# Side-chain requirements for an antibody against 7,8-dihydroneopterin aldolase

This site on an alphaproteobacterial 7,8-dihydroneopterin aldolase sets small nonpolar patches among charged side chains. A binder must cover the patches while giving any charge it buries a polar partner in place of water.

Target sequence: MKTEIIIRNLRIHGYHGLKEAEKALGQIFEVDITCDMHTDVPPRDVMEDTVCYGEICDLVVSVSENEVFNLIETLAERIASAIFASFPPIQKVRVEIRKPRAPIRHIVNHVGIAIERDRHG

Starting antibody Fv: VH: QVQLQQSGPRLVRPSQTLSLTCAISGDSVDADGTVWSWIRQSPSRGLEWLGRTLYTFGWHNDYAVSVKSRITVNPDTSRNQFTLQLNSVTPEDTALYYCARLALQPDGRLFYYWGQGTLVTVSS VL: QSALTQPASVSGSPGQSITISCTGTSSDVGYGDSASWYQQHPDKAPKVLLYDVSERASGVSSRFSGSKSGNTASLTISGLQAEDQADYHCSSYARNRDYVFGGGTKLTVL

The predicted pose of the binder on its target:
Amino acid sequence: MKTEIIIRNLRIHGYHGLKEAEKALGQIFEVDITCDMHTDVPPRDVMEDTVCYGEICDLVVSVSENEVFNLIETLAERIASAIFASFPPIQKVRVEIRKPRAPIRHIVNHVGIAIERDRHG
Amino acid sequence: QVQLQQSGPRLVRPSQTLSLTCAISGDSVDADGTVWSWIRQSPSRGLEWLGRTLYTFGWHNDYAVSVKSRITVNPDTSRNQFTLQLNSVTPEDTALYYCARLALQPDGRLFYYWGQGTLVTVSS
Amino acid sequence: QSALTQPASVSGSPGQSITISCTGTSSDVGYGDSASWYQQHPDKAPKVLLYDVSERASGVSSRFSGSKSGNTASLTISGLQAEDQADYHCSSYARNRDYVFGGGTKLTVL
């Protein structure tokens, strides 16, 4: 059975970015996460048989708070790595990070990146 | 248009608490896209950033490692000001103390404004 | 004991160009693009000249320019004028979120 864990628009404050405005003020990042897992047996109605999306959110916040990155690509890679390390059933992770208020001269709704990682490759 | 008015004692005895106030006009201490800081300057150490406060998705405070155990920066929205408290001062805390504003404009430019400075002497 | 290293003094003649260096580490000047430069005349608060390595603050002459290579930021002043005689400070955000300054450089215009 394949299960997809979905987190849409987790909003976190962080200081990631190259520029002084980003390092001084921080900004709200919008984070989407999709985790794929599968099990050989159907889960019982107990939390031990699945992965808690609340714990994934807590982990994402912790990664962002524990280190400040120049590139949101690096933040996304670190989030994916932390998810794999903390949640063994997860086999694939997609992380999208958006800057709706990026300090650039152009008028956009947001800029962002997405990565996709498999646990073994 | 934004003005920063500093106030506080000019002489503090060793081991006491140094308290300074920066009153803000023309902006709000909880304004989006704005950070409020304390910096000091002495002949022996030059410029030193001490700490900052900002409001975005809650209050965020950061303090320089060198003073982290002794410092508090407190915003006060009702009085539209922010304060510096530095505990257990020694003569090495003698300096010219500045409050400062850094603001992000909609076009991505930064605007900086420093207060006039307050010379604080720590001496018996 | 400033975190960033600047020469203690530099000098130049009117009309010449000079460059002031600011050397840190990969954890500050080499970390991101947040190097800034301030000009300070006697008995005045510092005034920002450049931020984000090379961005001029509002009202700052194009004679002031900035660059960075590795862990060293540079301020260049072209067409030196008497009023450029001042102290110059560099700064940067560090990886631990401290804001760190250089020790300052006294510019003398001869």
């Amino acid at each position: 059975m394949k299960t997809e864990i979905i987190i849409r628009n987790l909003r976190i404050h962080g200081y990631h970015g190259l520029k002084e405005a980003e390092k001084a003020l921080g900004q709200i990042f919008e984070v989407d996460i999709t985790c794929d897992m599968h099990t050989d047996v159907p889960p019982r109605d107990v939390m031990e048989d699945t992965v808690c999306y609340g714990e994934i959110c807590d982990l994402v916040v912790s990664v962002s708070e524990n280190e400040v990155f120049n590139l949101i690509e690096t933040l996304a890679e670190r989030i994916a790595s932390a998810i794999f390390a903390s949640f063994p059933p997860i086999q694939k992770v997609r992380v999208e990070i958006r800057k709706p208020r990026a300090p650039i001269r152009h008028i956009v709704n947001h800029v962002g990146i997405a990565i996709e990682r498999d646990r073994h490759g | 248009q934004v003005q920063l008015q500093q106030s506080g004692p000019r002489l503090v005895r060793p081991s006491q608490t140094l308290s300074l106030t920066c009153a803000i006009s023309g902006d709000s201490v909880d304004a989006d896209g704005t950070v409020w800081s304390w910096i000091r300057q002495s002949p022996s150490r030059g410029l030193e950033w001490l700490g900052r406060t900002l409001y975005t998705f809650g209050w965020h405070n950061d303090y320089a490692v060198s003073v982290k155990s002794r410092i508090t920066v407190n915003p006060d929205t009702s009085r539209n000001q922010f304060t510096l408290q530095l505990n257990s001062v020694t003569p090495e805390d003698t300096a010219l103390y500045y409050c400062a504003r850094l603001a992000l404009q909609p076009d991505g430019r930064l605007f900086y404004y420093w207060g006039q400075g307050t010379l604080v002497t720590v001496s018996s | 004991q400033s975190a960033l290293t600047q020469p203690a003094s530099v000098s130049g003649s009117p009309g010449q160009s000079i460059t002031i260096s600011c050397t840190g580490t990969s954890s500050d000047v080499g970390y991101g693009d947040s190097a800034s430069w301030y000009q300070q005349h006697p008995d005045k608060a510092p005034k920002v000249l450049l931020y984000d390595v090379s961005e001029r603050a509002s009202g700052v002459s194009s004679r002031f320019s900035g660059s960075k290579s590795g862990n060293t930021a540079s301020l260049t002043i072209s067409g030196l004028q008497a009023e450029d005689q001042a102290d110059y400070h560099c700064s940067s955000y560090a990886r631990n979120r401290d804001y760190v300054f250089g020790g300052g450089t006294k510019l003398t215009v001869l």

All structures, and all judgments of whether binding rises, falls or holds, are computed rather than measured. Binder residues carry the prefix H: (heavy) or L: (light), and target residues carry none. Numbering is sequential along each chain. Each mutant is built on and compared with the reference, the best design so far.

## H:Y112N

Relative to the starting design, H:Y112N sharply lowers predicted affinity. H:Tyr112 in CDR-H3 lies against Glu20 and hydrogen-bonds to it. The mutant cannot be placed reliably, so it is unclear whether losing the bond or the aromatic ring matters more.

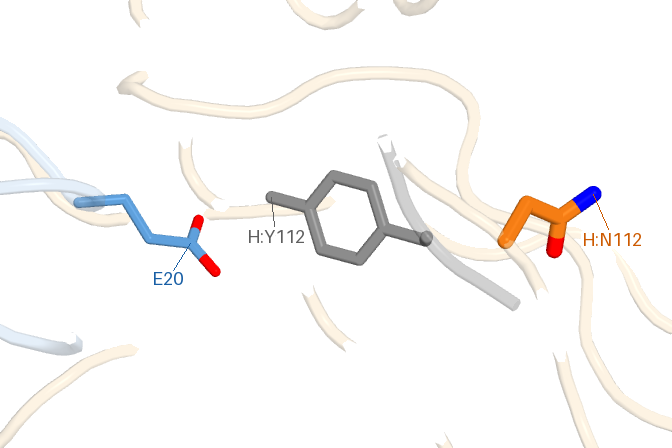
H:Y112N overlaid on the reference pose near Glu20, with the old side chain gray, the new one orange and target residues blue. Dashes in these pictures mark polar contacts in a single prediction; the text goes by what most predictions agree on, which may be fewer bonds.

## H:G33W and L:D52Y

The predicted outcome of H:G33W with L:D52Y is a loss of affinity. H:Trp33 reaches Arg101, and L:Tyr52 keeps contact with Lys19 and Glu20. However, H:Val35 leaves Leu25 and H:Tyr112 no longer rests on Glu20, suggesting that one or both new rings disturb the surrounding fit.

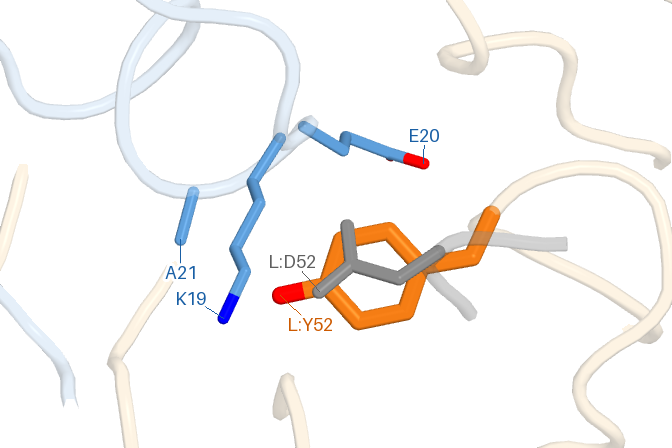
L:D52Y beside Lys19, Glu20 and Ala21.

## H:G33R and H:G108L

With H:G33R and H:G108L present, the binder's hold is expected to tighten. Neither glycine offers much contact. H:Arg33 in CDR-H1 now hydrogen-bonds to the Arg101 backbone despite their like charges, while H:Leu108 in CDR-H3 covers Pro103, Ile104 and Arg105. Either the bond or the added nonpolar burial could explain the gain. Both mutations are carried forward.

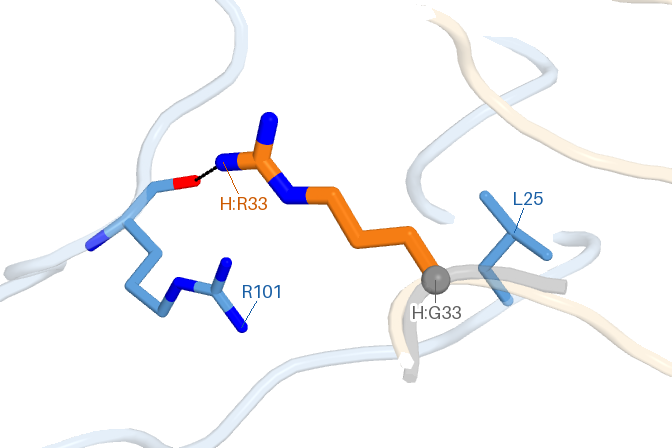
H:G33R beside Leu25 and Arg101.

## H:L110F and L:R95E

Against the new reference, H:L110F with L:R95E greatly lowers predicted affinity. H:Leu110 sits on Glu20 and Ala21, while L:Arg95 grazes Glu67 and Val68. Crowding by the ring and repulsion from Glu67 are both plausible, but the mutant yields no dependable structure for checking them.

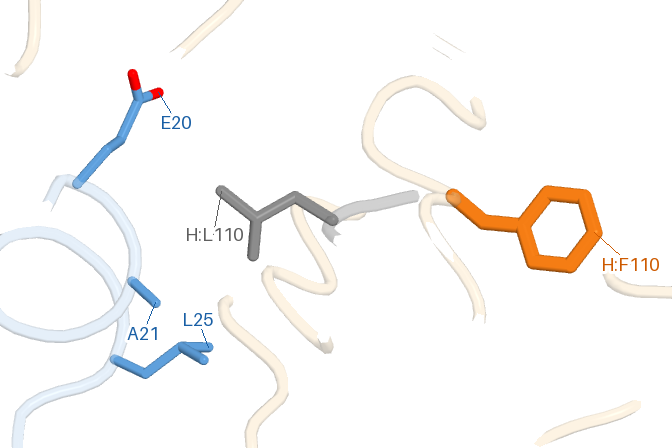
H:L110F overlaid on the reference pose near Glu20, Ala21 and Leu25.

## H:F57E

For H:F57E, the prediction is a gain of affinity. H:Phe57 in CDR-H2 rests on Ile28. Glutamate preserves that contact and adds a salt bridge to Arg11, the likely source of the gain. This mutant becomes the reference.

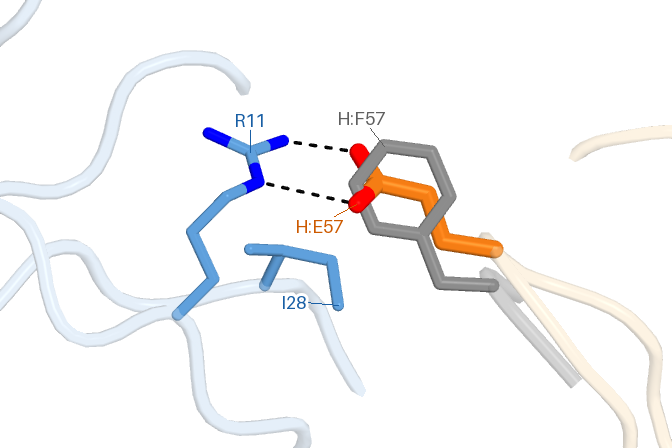
H:F57E beside Arg11 and Ile28.

## L:D52H

With L:D52H present, the modelled hold loosens markedly. L:Asp52 in CDR-L2 hydrogen-bonds to the Glu20 backbone, whereas histidine only lies against Glu20. That bond seems to outweigh any repulsion between the two acids, although heavy-chain contacts with Lys23, Leu25 and Pro103 are lost too.

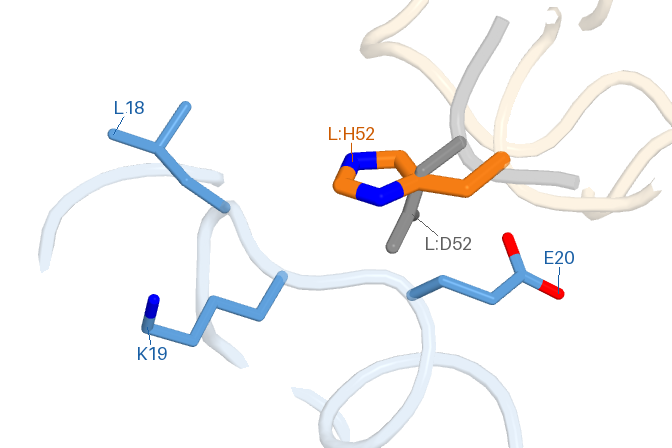
L:D52H beside Leu18, Lys19 and Glu20.

## H:R33L and H:E57M

Compared with the reference, H:R33L with H:E57M lowers predicted affinity. Leucine still touches Arg101, and methionine touches Arg11 and Ile28, but the backbone hydrogen bond and the salt bridge are gone. Nonpolar contact appears to be a poor substitute at one or both positions.

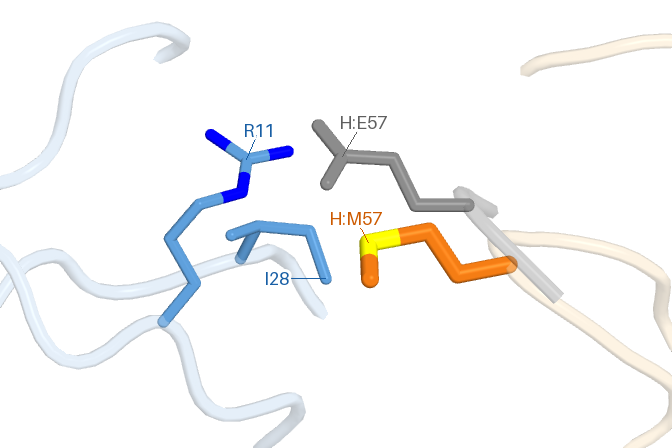
H:E57M beside Arg11 and Ile28.

## H:L110G and L:Y31T

The computed result for H:L110G with L:Y31T is weaker binding. Glycine gives up Glu20 and Ala21. L:Thr31 hydrogen-bonds to Asn70 but lacks the tyrosine's packing and its bond to the Val68 backbone. H:Leu108 also leaves Pro103 and Ile104, so reduced coverage is a likely cause.

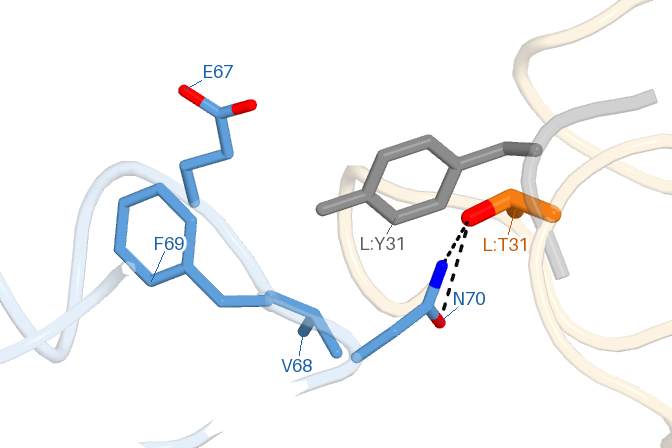
L:Y31T beside Glu67, Val68, Phe69 and Asn70.

## H:R33Y

With H:R33Y in place, the hold is predicted to loosen greatly. Tyrosine lies against Arg101 and hydrogen-bonds to it, but the bond from H:Arg33 to the target backbone is lost. That particular interaction may matter more than simply reaching Arg101.

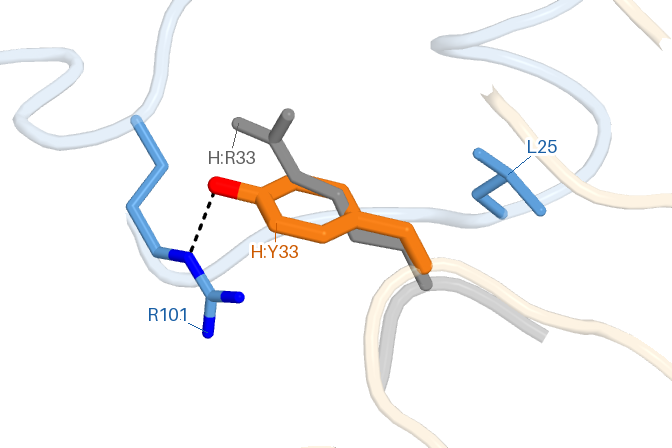
H:R33Y beside Leu25 and Arg101.

## H:V35I

Relative to the reference, H:V35I lowers predicted affinity. Isoleucine keeps valine's contact with Leu25 and adds Ala24, but H:Leu54 leaves Leu25, and H:Arg52 loses contacts with Tyr15 and the Lys23 backbone. The extra carbon may displace these neighbors.

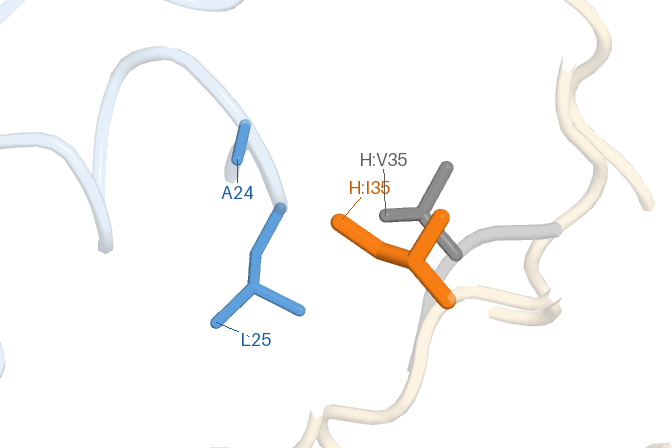
H:V35I beside Ala24 and Leu25.

## H:F111S and L:Y93H

H:F111S with L:Y93H gives a predicted gain of affinity. L:His93 in CDR-L3 keeps the tyrosine's contacts with Lys23 and Ala24 and forms a hydrogen bond to Glu20. Glu20 also gains contact with L:Tyr51 while losing its bonds to H:Tyr112 and L:Ser36. Neither H:Phe111 nor H:Ser111 consistently touches the target, but an indirect contribution cannot be excluded. Both mutations enter the reference.

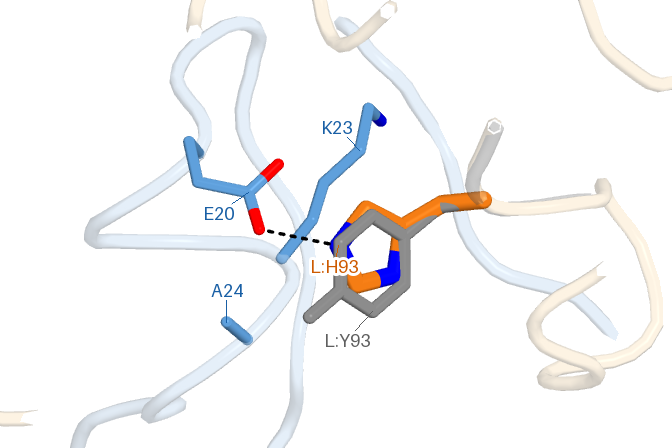
L:Y93H beside Glu20, Lys23 and Ala24.

## L:S34G

With L:S34G present, the modelled hold stays about the same. L:Ser34 rests on Lys23, which glycine only brushes, so this contact probably contributes little. The reference keeps serine.

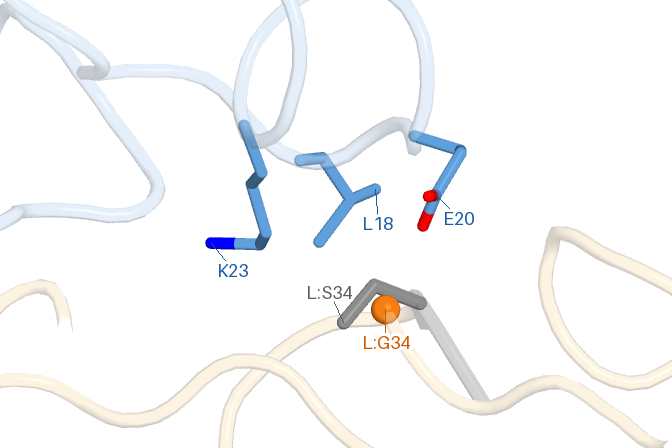
L:S34G beside Leu18, Glu20 and Lys23.

## H:L108W and H:L110Y

Against the reference, H:L108W with H:L110Y lowers predicted affinity. H:Tyr110 adds hydrogen bonds to the Glu20 and Ala21 backbone, but H:Trp108 retains only Pro103, and H:Arg33 loses its bond to Arg101. One or both rings may fit less well than leucine.

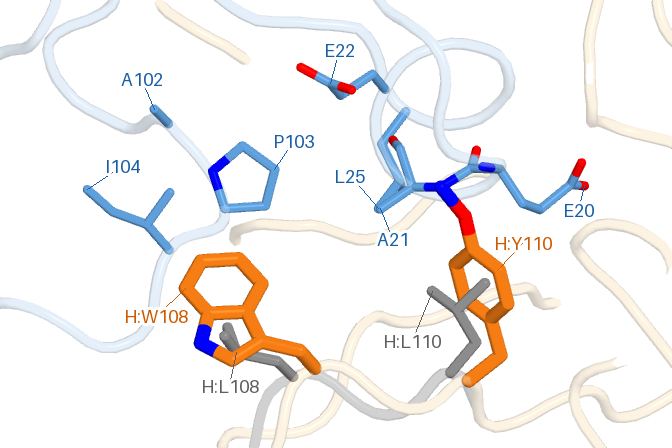
H:L110Y and H:L108W near Glu20, Ala21, Pro103 and Ile104.

## H:R52K and L:Y99F

For H:R52K with L:Y99F, the prediction is essentially no change in affinity. H:Arg52 hydrogen-bonds to Tyr15 and to the backbone of Lys23 and Ala24. Lysine retains the Ala24 bond and packing against Tyr15, which may suffice. L:Tyr99 and L:Phe99 both merely skim Glu20. Neither mutation is retained.

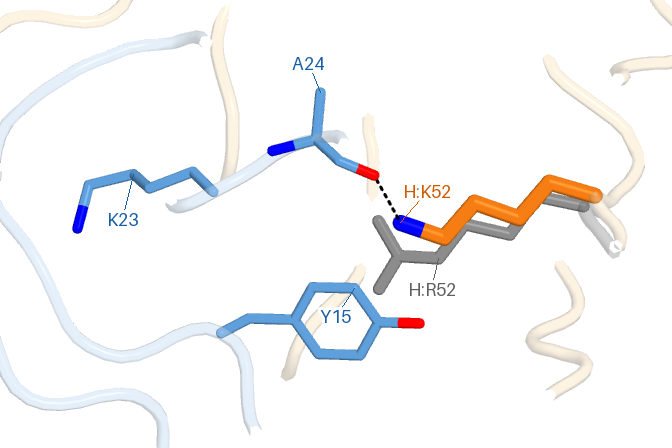
H:R52K beside Tyr15, Lys23 and Ala24.

## H:V35L and H:T56Q

When H:V35L and H:T56Q are present, the hold is expected to loosen. H:Leu35 adds contact with Ala24 and H:Gln56 with Gln27, yet H:Leu54 leaves Leu25. The resemblance to H:V35I suggests crowding, though glutamine may contribute.

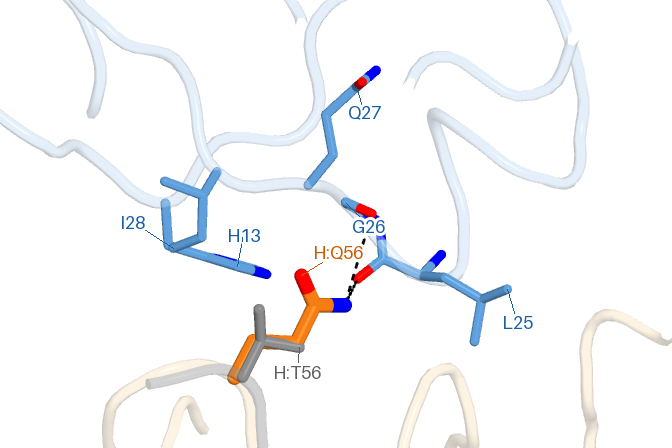
H:T56Q beside His13, Gln27 and Ile28.

## H:R52Y and L:D52K

Compared with the reference, H:R52Y with L:D52K lowers predicted affinity severely. H:Tyr52 keeps Tyr15 but loses the backbone bonds to Lys23 and Ala24. L:Lys52 loses the bond to the Glu20 backbone and puts a positive charge near Lys19. Either mutation could be costly.

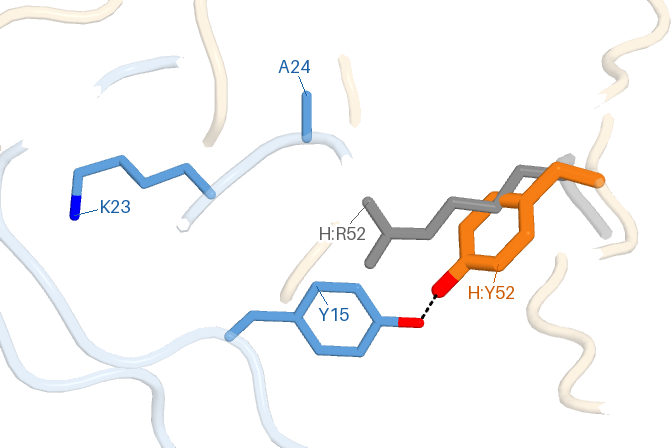
H:R52Y beside Tyr15, Lys23 and Ala24.

## H:Y112F

The predicted outcome of H:Y112F is about the same affinity. In this reference H:Tyr112 only grazes Glu20, and phenylalanine makes no lasting target contact. The hydroxyl seems dispensable once L:His93 bonds to Glu20. The contrast with H:Y112N could reflect the retained ring or the changed background. The reference stands.

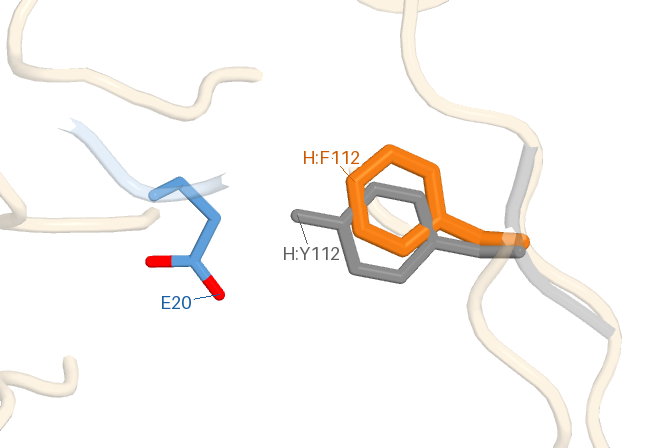
H:Y112F beside Glu20.

## Final design and site preferences

The best design carries H:G33R, H:F57E, H:G108L, H:F111S and L:Y93H. Its predicted binding is far better than that of the start, and its interface is modelled with confidence.

Final sequence: VH: QVQLQQSGPRLVRPSQTLSLTCAISGDSVDADRTVWSWIRQSPSRGLEWLGRTLYTEGWHNDYAVSVKSRITVNPDTSRNQFTLQLNSVTPEDTALYYCARLALQPDLRLSYYWGQGTLVTVSS VL: QSALTQPASVSGSPGQSITISCTGTSSDVGYGDSASWYQQHPDKAPKVLLYDVSERASGVSSRFSGSKSGNTASLTISGLQAEDQADYHCSSHARNRDYVFGGGTKLTVL

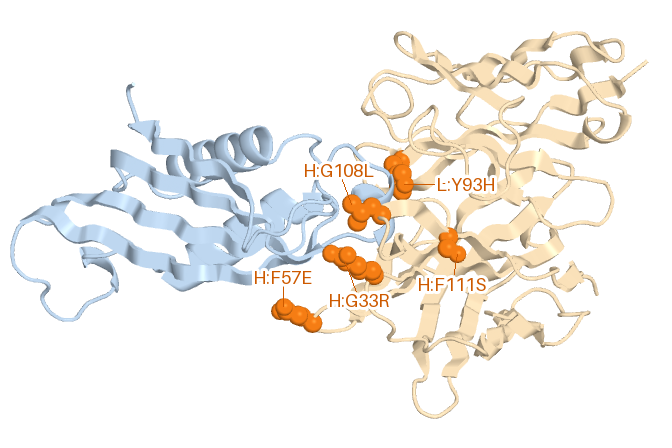
The final complex, with the target pale blue, the binder pale orange and side chains that differ from the start as orange spheres.

Around Glu20, the predictions favor polar partners: L:Asp52 for its backbone and L:His93, tested only alongside H:Ser111, for its side chain. For the nonpolar patches they favor aliphatic residues, with H:Val35 on Leu25, H:Leu110 on Ala21 and H:Leu108 on Pro103 and Ile104, while the aromatic L:Tyr31 covers Val68 and Asn70.

They also favor an acid, H:Glu57, opposite Arg11, and long hydrogen-bond donors that reach the target backbone: H:Arg33 at Arg101, and H:Arg52 or a lysine at Ala24.

The models argue against enlarging H:Val35, replacing L:Asp52 or H:Arg33, and, at least in the starting background, shrinking H:Tyr112 to asparagine. Aromatic replacements for H:Leu108 and H:Leu110 also fare poorly, though only paired mutations test them. At this site, added contact tends not to improve predicted affinity when it displaces a backbone hydrogen bond or a well-seated neighbor.